Biochemist: The target is the PTS system N-acetylgalactosamine-specific IIA component from Bacillaceae: MDIHSLLSFLGGKEMIGIIISGHGTFAEGIYSTVKLIAGEQPNIEIVNFLEEDNCESLQEKIEKAIEKIGEQNGIVCFTDLVGGTPFKVCSTIAATNENIKVIGGTNVPMLLSSIFFREKTLNEFVSASIEQGVNNIKTFSMNTINKNCEEGI

The starting antibody Fv is: VH: EVKLEESGGGLVQPGGSMKLSCAASGFSSNYSFLNWVRQSPEKGLEWVAEIKRIFDIVAIYYAESVKERFTILRDDSKSSVYLQMNSLRAEDTGIYYCSRLKPHRGSILFGQMDVWGAGTTVTVSS VL: DIQMTQSPTSLSASVGETVTITCRTSENVGDYLTWYQQKQGKSPQVLVYNADNLEDGVPSRFSGSGSGTQYSLKINSLQPEDFGTYYCQHHSISTSTFGGGTKLEIK

The two are predicted to dock like this:
Amino acid sequence: MDIHSLLSFLGGKEMIGIIISGHGTFAEGIYSTVKLIAGEQPNIEIVNFLEEDNCESLQEKIEKAIEKIGEQNGIVCFTDLVGGTPFKVCSTIAATNENIKVIGGTNVPMLLSSIFFREKTLNEFVSASIEQGVNNIKTFSMNTINKNCEEGI
Amino acid sequence: EVKLEESGGGLVQPGGSMKLSCAASGFSSNYSFLNWVRQSPEKGLEWVAEIKRIFDIVAIYYAESVKERFTILRDDSKSSVYLQMNSLRAEDTGIYYCSRLKPHRGSILFGQMDVWGAGTTVTVSS
Amino acid sequence: DIQMTQSPTSLSASVGETVTITCRTSENVGDYLTWYQQKQGKSPQVLVYNADNLEDGVPSRFSGSGSGTQYSLKINSLQPEDFGTYYCQHHSISTSTFGGGTKLEIK
């Protein structure tokens, strides 16, 4: 099955949609890590907040992404900074749409783990994703050295 | 070479508990999708549970028939995964296999079970 | 959960015959369908993955086909070592489903 057939097939599944939005190319960059490790994922839209953007243009981009994914199974917006423009624009939209939730402070473990939670309820998806993001922020210690250097993930 | 070895099966009374082990060798504990599959003459092969691991990211899934009675546990120091089975019923009787799912390169959501252990037998009987 | 219905439930055939086993799914599984062979007293082994891809080491007399909700496993020129039980299976993000099995007996 080629990539277009895979994405079309997966797009018919009852899965929570994902929008990634952040300053500059944050959204592109963080999704590139997920794609390398986990392959293509359905119903994910990347919405950059670039220098030429403002709240209005970003809201138009987010609304187009929502229309493209479809909100019937829920959508979660992953944003870079709580209180930043992507977070605020997404939160304004979510305030009048119970099928949309917003997360700020997105990190790689949070986004990567979320692909495993897309068949949960919207609230469970958000809680599980945040938990993974928080629990996987660690510093070096001698107890964390892994002796197995396995194939490149 | 990837190998899986189950242990811990035996006879148990209805309502009892049992813990199965799956010892894994020859593949990364940092990237593994391990499954429990059971087999009985009445139902054939029946999927029981899965643990998906990518580094410290862990997702665990259960068949509806065993949800809230069975729990997957892990011990990374022994490269082992366990199936804690509580409130056992006669219909839980069967051969329990541990298997590795090989994920598809296009999407890790799918794959096939390309490595299986030899199985361990669980009998739930009065 | 996806229901997977195999037919026939059992089948008797002679060496040299061609047999076909079918698997019907309650919804489209996007060619993510696997066929397993299980010989008496052994664990299952992959024969075909992604509906029509032959696993390495599997004889070319085995072939898979189908799409959407209907899939088939064909065994040409049946050999004595082919008797056993055959299962179809679909594995997804949160669940996995096996067909009920087809027991193939050699006459």

Structural biologist: Every structure and binding effect we discuss is a prediction, and none has been measured.

Biochemist: Numbering each chain sequentially, is heavy-chain K52H an upgrade?

Structural biologist: No, a large predicted downgrade. Lys52 in CDR-H2 rests against target Phe116, and with histidine the antibody cannot be placed reliably. Perhaps the shorter, stiffer side chain cannot reproduce that contact.

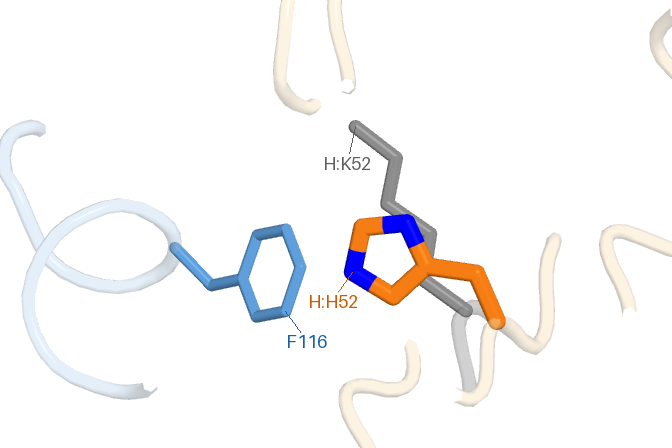
Heavy-chain K52H overlaid on the earlier pose near target Phe116, with the old side chain gray, the new one orange and the target blue. Throughout, dashed lines are the polar contacts of just the one model drawn; a bond that most other predictions lack is treated as absent in the text.

Biochemist: Is the binder improved by heavy-chain G106R with light-chain Y32L?

Structural biologist: It appears so in the predictions, and this variant becomes our template. Arg106 in CDR-H3 keeps glycine's backbone hydrogen bond to target Glu40 and also reaches target Ile3. Leu32 in CDR-L1 trades target Met1 for Leu10, retaining Leu6 and Phe9. Both may suit this hydrophobic helix, but the pose also shifts, and neither edit can be credited alone.

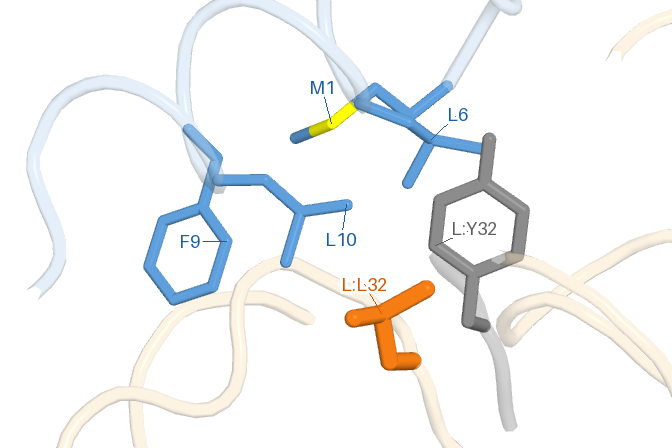
Light-chain Y32L with target Met1, Leu6, Phe9 and Leu10.

Biochemist: Do light-chain D52V and S94N make a stronger binder than the template, or a weaker one?

Structural biologist: A much weaker one, as modelled. Position 52 in CDR-L2 loses a glancing contact with target Met1. In CDR-L3, Ser94 hydrogen-bonds to target Glu119 through both backbone and side chain, whereas asparagine keeps only the side-chain bond. That loss may matter, though either edit could be responsible.

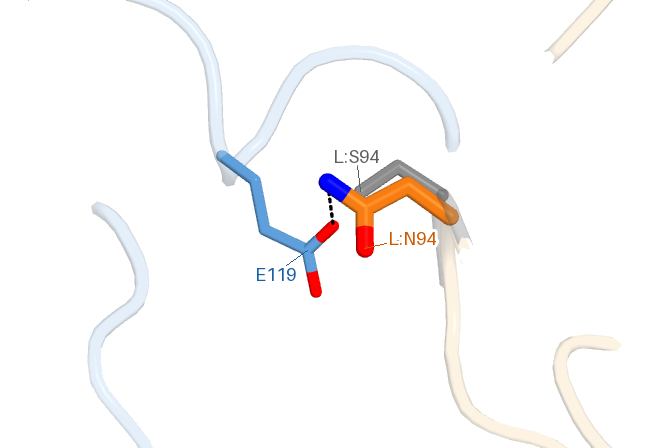
Light-chain S94N with target Glu119.

Biochemist: What is the predicted consequence of heavy-chain S29H with light-chain S92G?

Structural biologist: Decline. Ser29 in CDR-H1 only grazes target Glu151, and histidine finds no lasting partner. Ser92 in CDR-L3 hydrogen-bonds to target Glu119, and glycine removes its hydroxyl. That seems the likelier cost, although other contacts rearrange too.

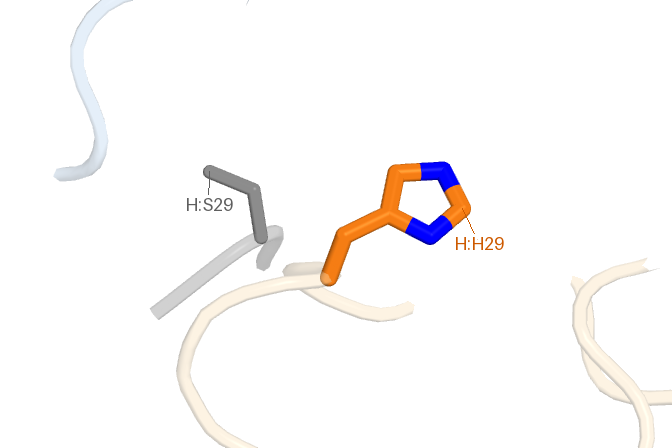
Heavy-chain S29H, with the old binder overlaid on the new pose and no target residue close enough to draw.

Biochemist: Would heavy-chain I57P with light-chain G30W be worth keeping?

Structural biologist: No, predicted binding declines sharply. Ile57 in CDR-H2 nestles against target Pro109, Leu112, Ser113 and Phe116, while Gly30 in CDR-L1 skims target Met1, Leu6 and Phe9. Proline might distort its loop, or tryptophan might crowd the interface, but there is no dependable pose to tell us.

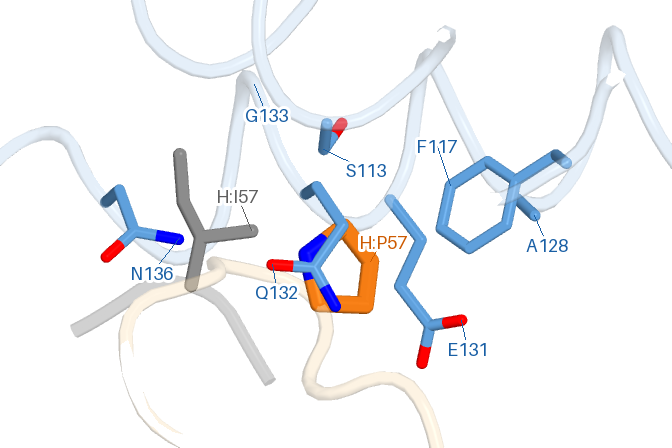
Heavy-chain I57P overlaid on the earlier pose, near target Ser113, Phe117, Gln132 and Asn136.

Biochemist: Does heavy-chain I108L with light-chain S94H impair binding?

Structural biologist: Yes, computed binding is severely impaired. Ile108 in CDR-H3 forms a backbone hydrogen bond with target Ala38 and fits among Ala38, Ile115 and Phe116. Light-chain Ser94 holds target Glu119. The variant has no convincing pose, so its new contacts are unknown.

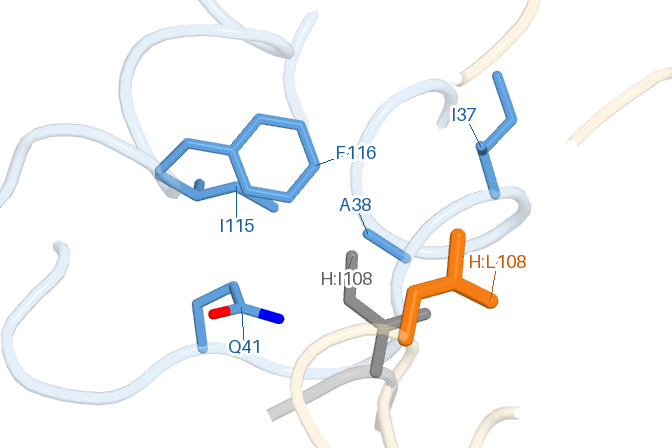
Heavy-chain I108L with target Ala38, Ile115 and Phe116.

Biochemist: Are heavy-chain S29A and L109F together an upgrade?

Structural biologist: No, a modelled downgrade. Ala29 brushes target Glu150 instead of Glu151. In CDR-H3, Phe109 retains leucine's contacts with target Leu10 and Pro42 but loses Gln41. Heavy-chain Val58 also loses its backbone hydrogen bond to target Gln132. The larger ring may fit less well, though its effect is not isolated.

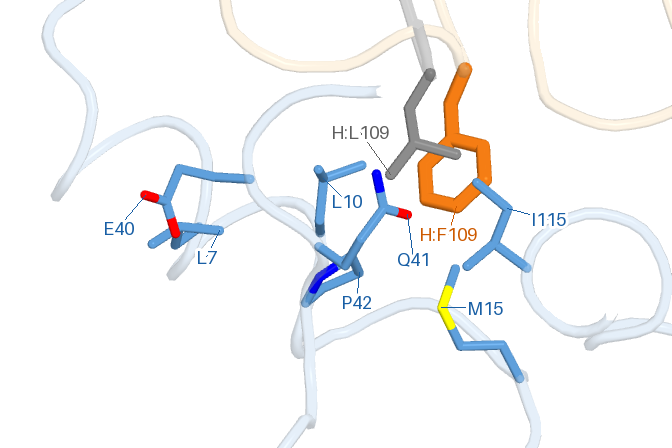
Heavy-chain L109F with target Leu10, Gln41 and Pro42.

Biochemist: Is the binder improved by heavy-chain I108L alone?

Structural biologist: It appears not; predicted binding worsens. Leucine still touches target Ala38 but gives up the backbone bond and the contacts with Ile115 and Phe116. Heavy-chain Leu109 picks up those two residues, yet heavy-chain Arg106 loses its backbone bond to target Glu40. Since the two side chains are similarly hydrophobic, isoleucine's branch near the backbone probably helps seat the loop.

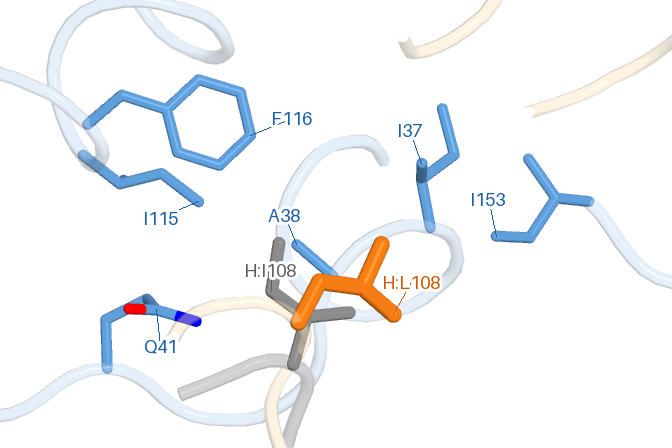
Heavy-chain I108L with target Ile37, Ala38, Ile115 and Phe116.

Biochemist: Which better describes heavy-chain S29G with F110L: stronger than the template, or weaker?

Structural biologist: Stronger, by prediction, and both edits join the template. Gly29 drops the faint contact with target Glu151. Leu110 in CDR-H3 keeps target Ile3, Leu6 and Leu7 while releasing Leu10. Heavy-chain Ser107 and Leu109 now reach target Leu7, and light-chain Ile93 gains a backbone bond to target Glu119. The smaller leucine may let its neighbours settle closer, though glycine could contribute.

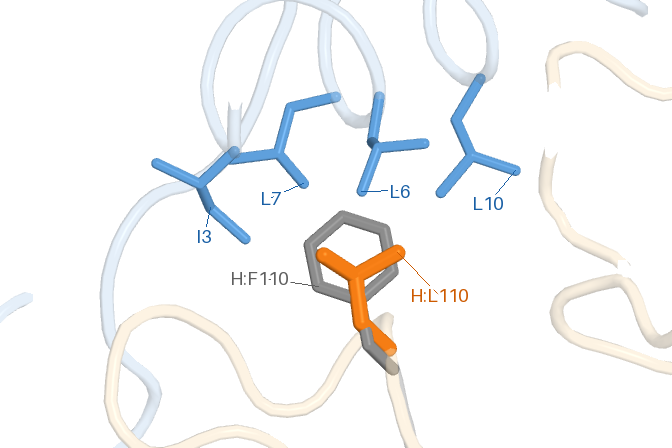
Heavy-chain F110L with target Ile3, Leu6, Leu7 and Leu10.

Biochemist: Describe the consequence of light-chain N50F with I93Y.

Structural biologist: Decline, predicted to be steep. Position 50 in CDR-L2 lets go of target Leu6. In CDR-L3, Tyr93 gains target Leu10 but loses Phe116 and the backbone bond to Glu119. Heavy-chain Arg106 also loses its backbone bond and the salt bridge it now has with target Glu40 in the template. Either new ring may be too bulky.

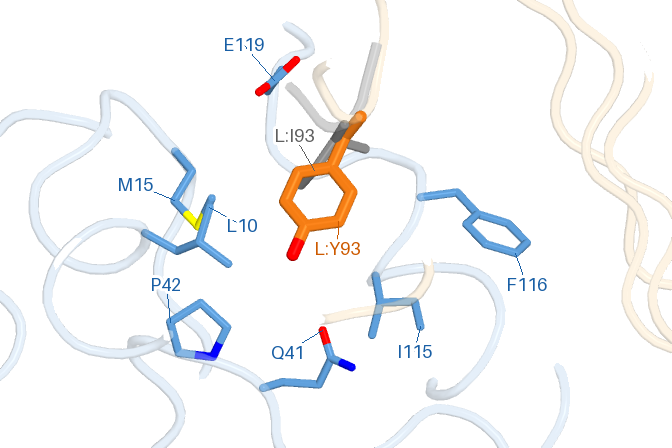
Light-chain I93Y with target Leu10, Met15, Phe116 and Glu119.

Biochemist: If light-chain S92R were adopted, would it be worth keeping?

Structural biologist: Yes, expected binding improves, so it enters the template. Serine's hydrogen bond to target Glu119 gives way to arginine lying against that residue and forming a salt bridge with target Glu14. A long, positive side chain plausibly suits this acidic patch.

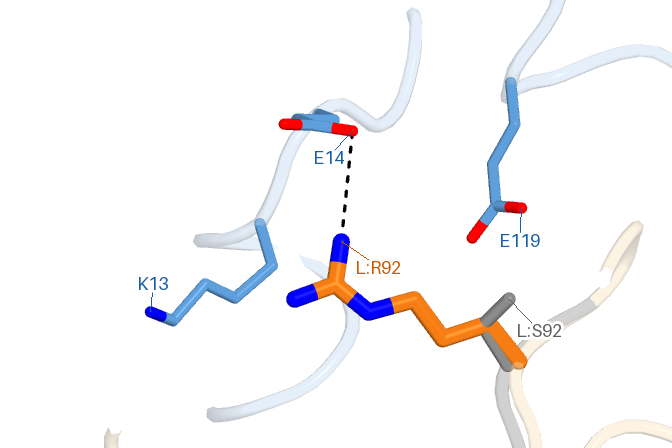
Light-chain S92R with target Lys13, Glu14 and Glu119.

Biochemist: Do heavy-chain K52I and S107H impair binding?

Structural biologist: Yes, drastically in the predictions. In the template, Lys52 meets target Phe116, while Ser107 in CDR-H3 sits against target Leu7 and Glu40, hydrogen-bonding to the latter's backbone. Isoleucine may lack reach and histidine may lack room, but no trustworthy pose emerges to distinguish these possibilities.

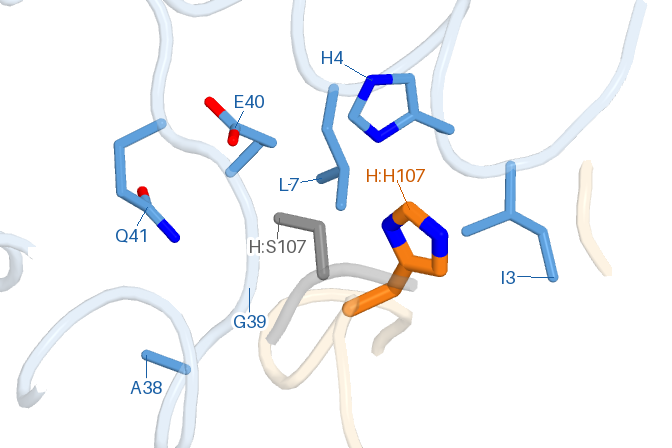
Heavy-chain S107H with target Leu7, Gly39 and Glu40.

Biochemist: Is heavy-chain S107G an upgrade?

Structural biologist: No, a major computed downgrade. Glycine merely skirts target Ala38, Gly39 and Glu40, losing serine's hydrogen bond and its Leu7 contact. The salt bridge from heavy-chain Arg106 to target Glu40 disappears too, suggesting that serine's hydroxyl helps organize the loop.

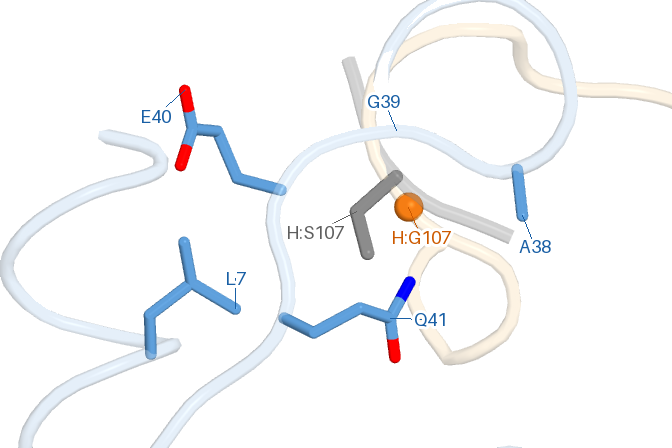
Heavy-chain S107G with target Leu7, Ala38, Gly39 and Glu40.

Biochemist: Is the binder improved by heavy-chain R106G with S107R?

Structural biologist: It appears not; modelled binding worsens greatly. Position 106 loses target Ile3 and both its backbone bond and salt bridge to Glu40. Arg107 reaches Ile3 but abandons serine's hold on target Leu7 and Glu40. Moving the positive charge along by one residue apparently cannot replace that geometry.

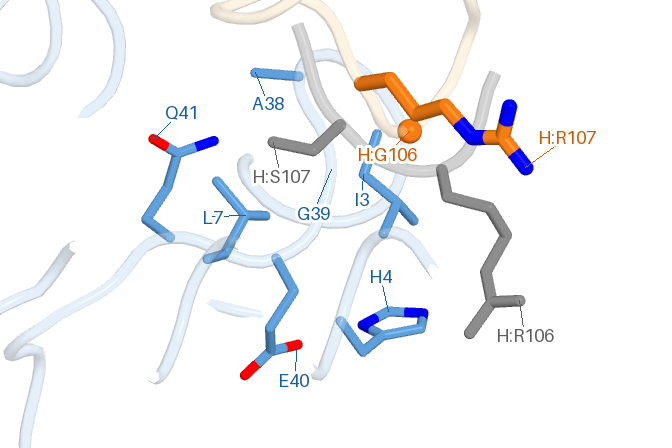
Heavy-chain R106G and S107R with target Ile3, Leu7 and Glu40.

Biochemist: Which design is best overall?

Structural biologist: The template carrying heavy-chain S29G, G106R and F110L with light-chain Y32L and S92R. It is predicted to bind far better than the start, with a confidently modelled interface: VH: EVKLEESGGGLVQPGGSMKLSCAASGFSGNYSFLNWVRQSPEKGLEWVAEIKRIFDIVAIYYAESVKERFTILRDDSKSSVYLQMNSLRAEDTGIYYCSRLKPHRRSILLGQMDVWGAGTTVTVSS VL: DIQMTQSPTSLSASVGETVTITCRTSENVGDLLTWYQQKQGKSPQVLVYNADNLEDGVPSRFSGSGSGTQYSLKINSLQPEDFGTYYCQHHRISTSTFGGGTKLEIK

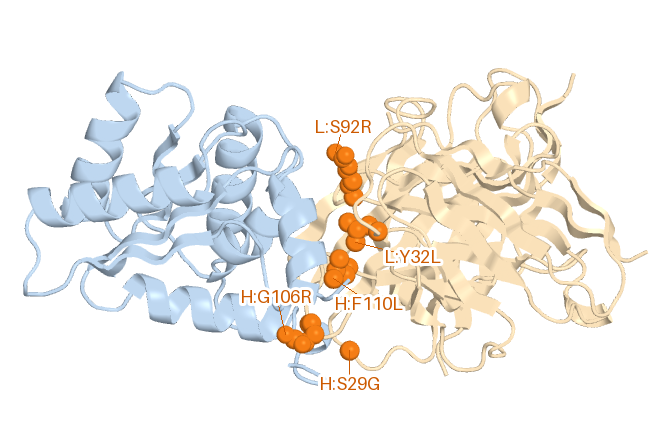
The final complex, with the target pale blue, the binder pale orange and side chains that differ from the start as orange spheres.

Biochemist: What does this target want from a binder?

Structural biologist: The predictions favor well-fitted hydrophobic contacts bordered by precise polar ones. Heavy-chain Lys52, Ile57 and Ile108 and light-chain Ile93 surround target Phe116. Leucines at heavy-chain 109 and 110 and light-chain 32 cover the target's N-terminal helix. Heavy-chain Arg106, Ser107 and Ile108 fasten onto the target backbone at Ala38 and Glu40, with the arginine adding a salt bridge. Near target Glu14 and Glu119, the preference is for a long positive side chain at light-chain 92 and a small hydroxyl at 94.

The clearest things to avoid, from single edits, are heavy-chain histidine at 52, glycine at 107 and even leucine at 108. The predictions also disfavor adding large aromatic rings at the interface, although that evidence comes only from paired edits.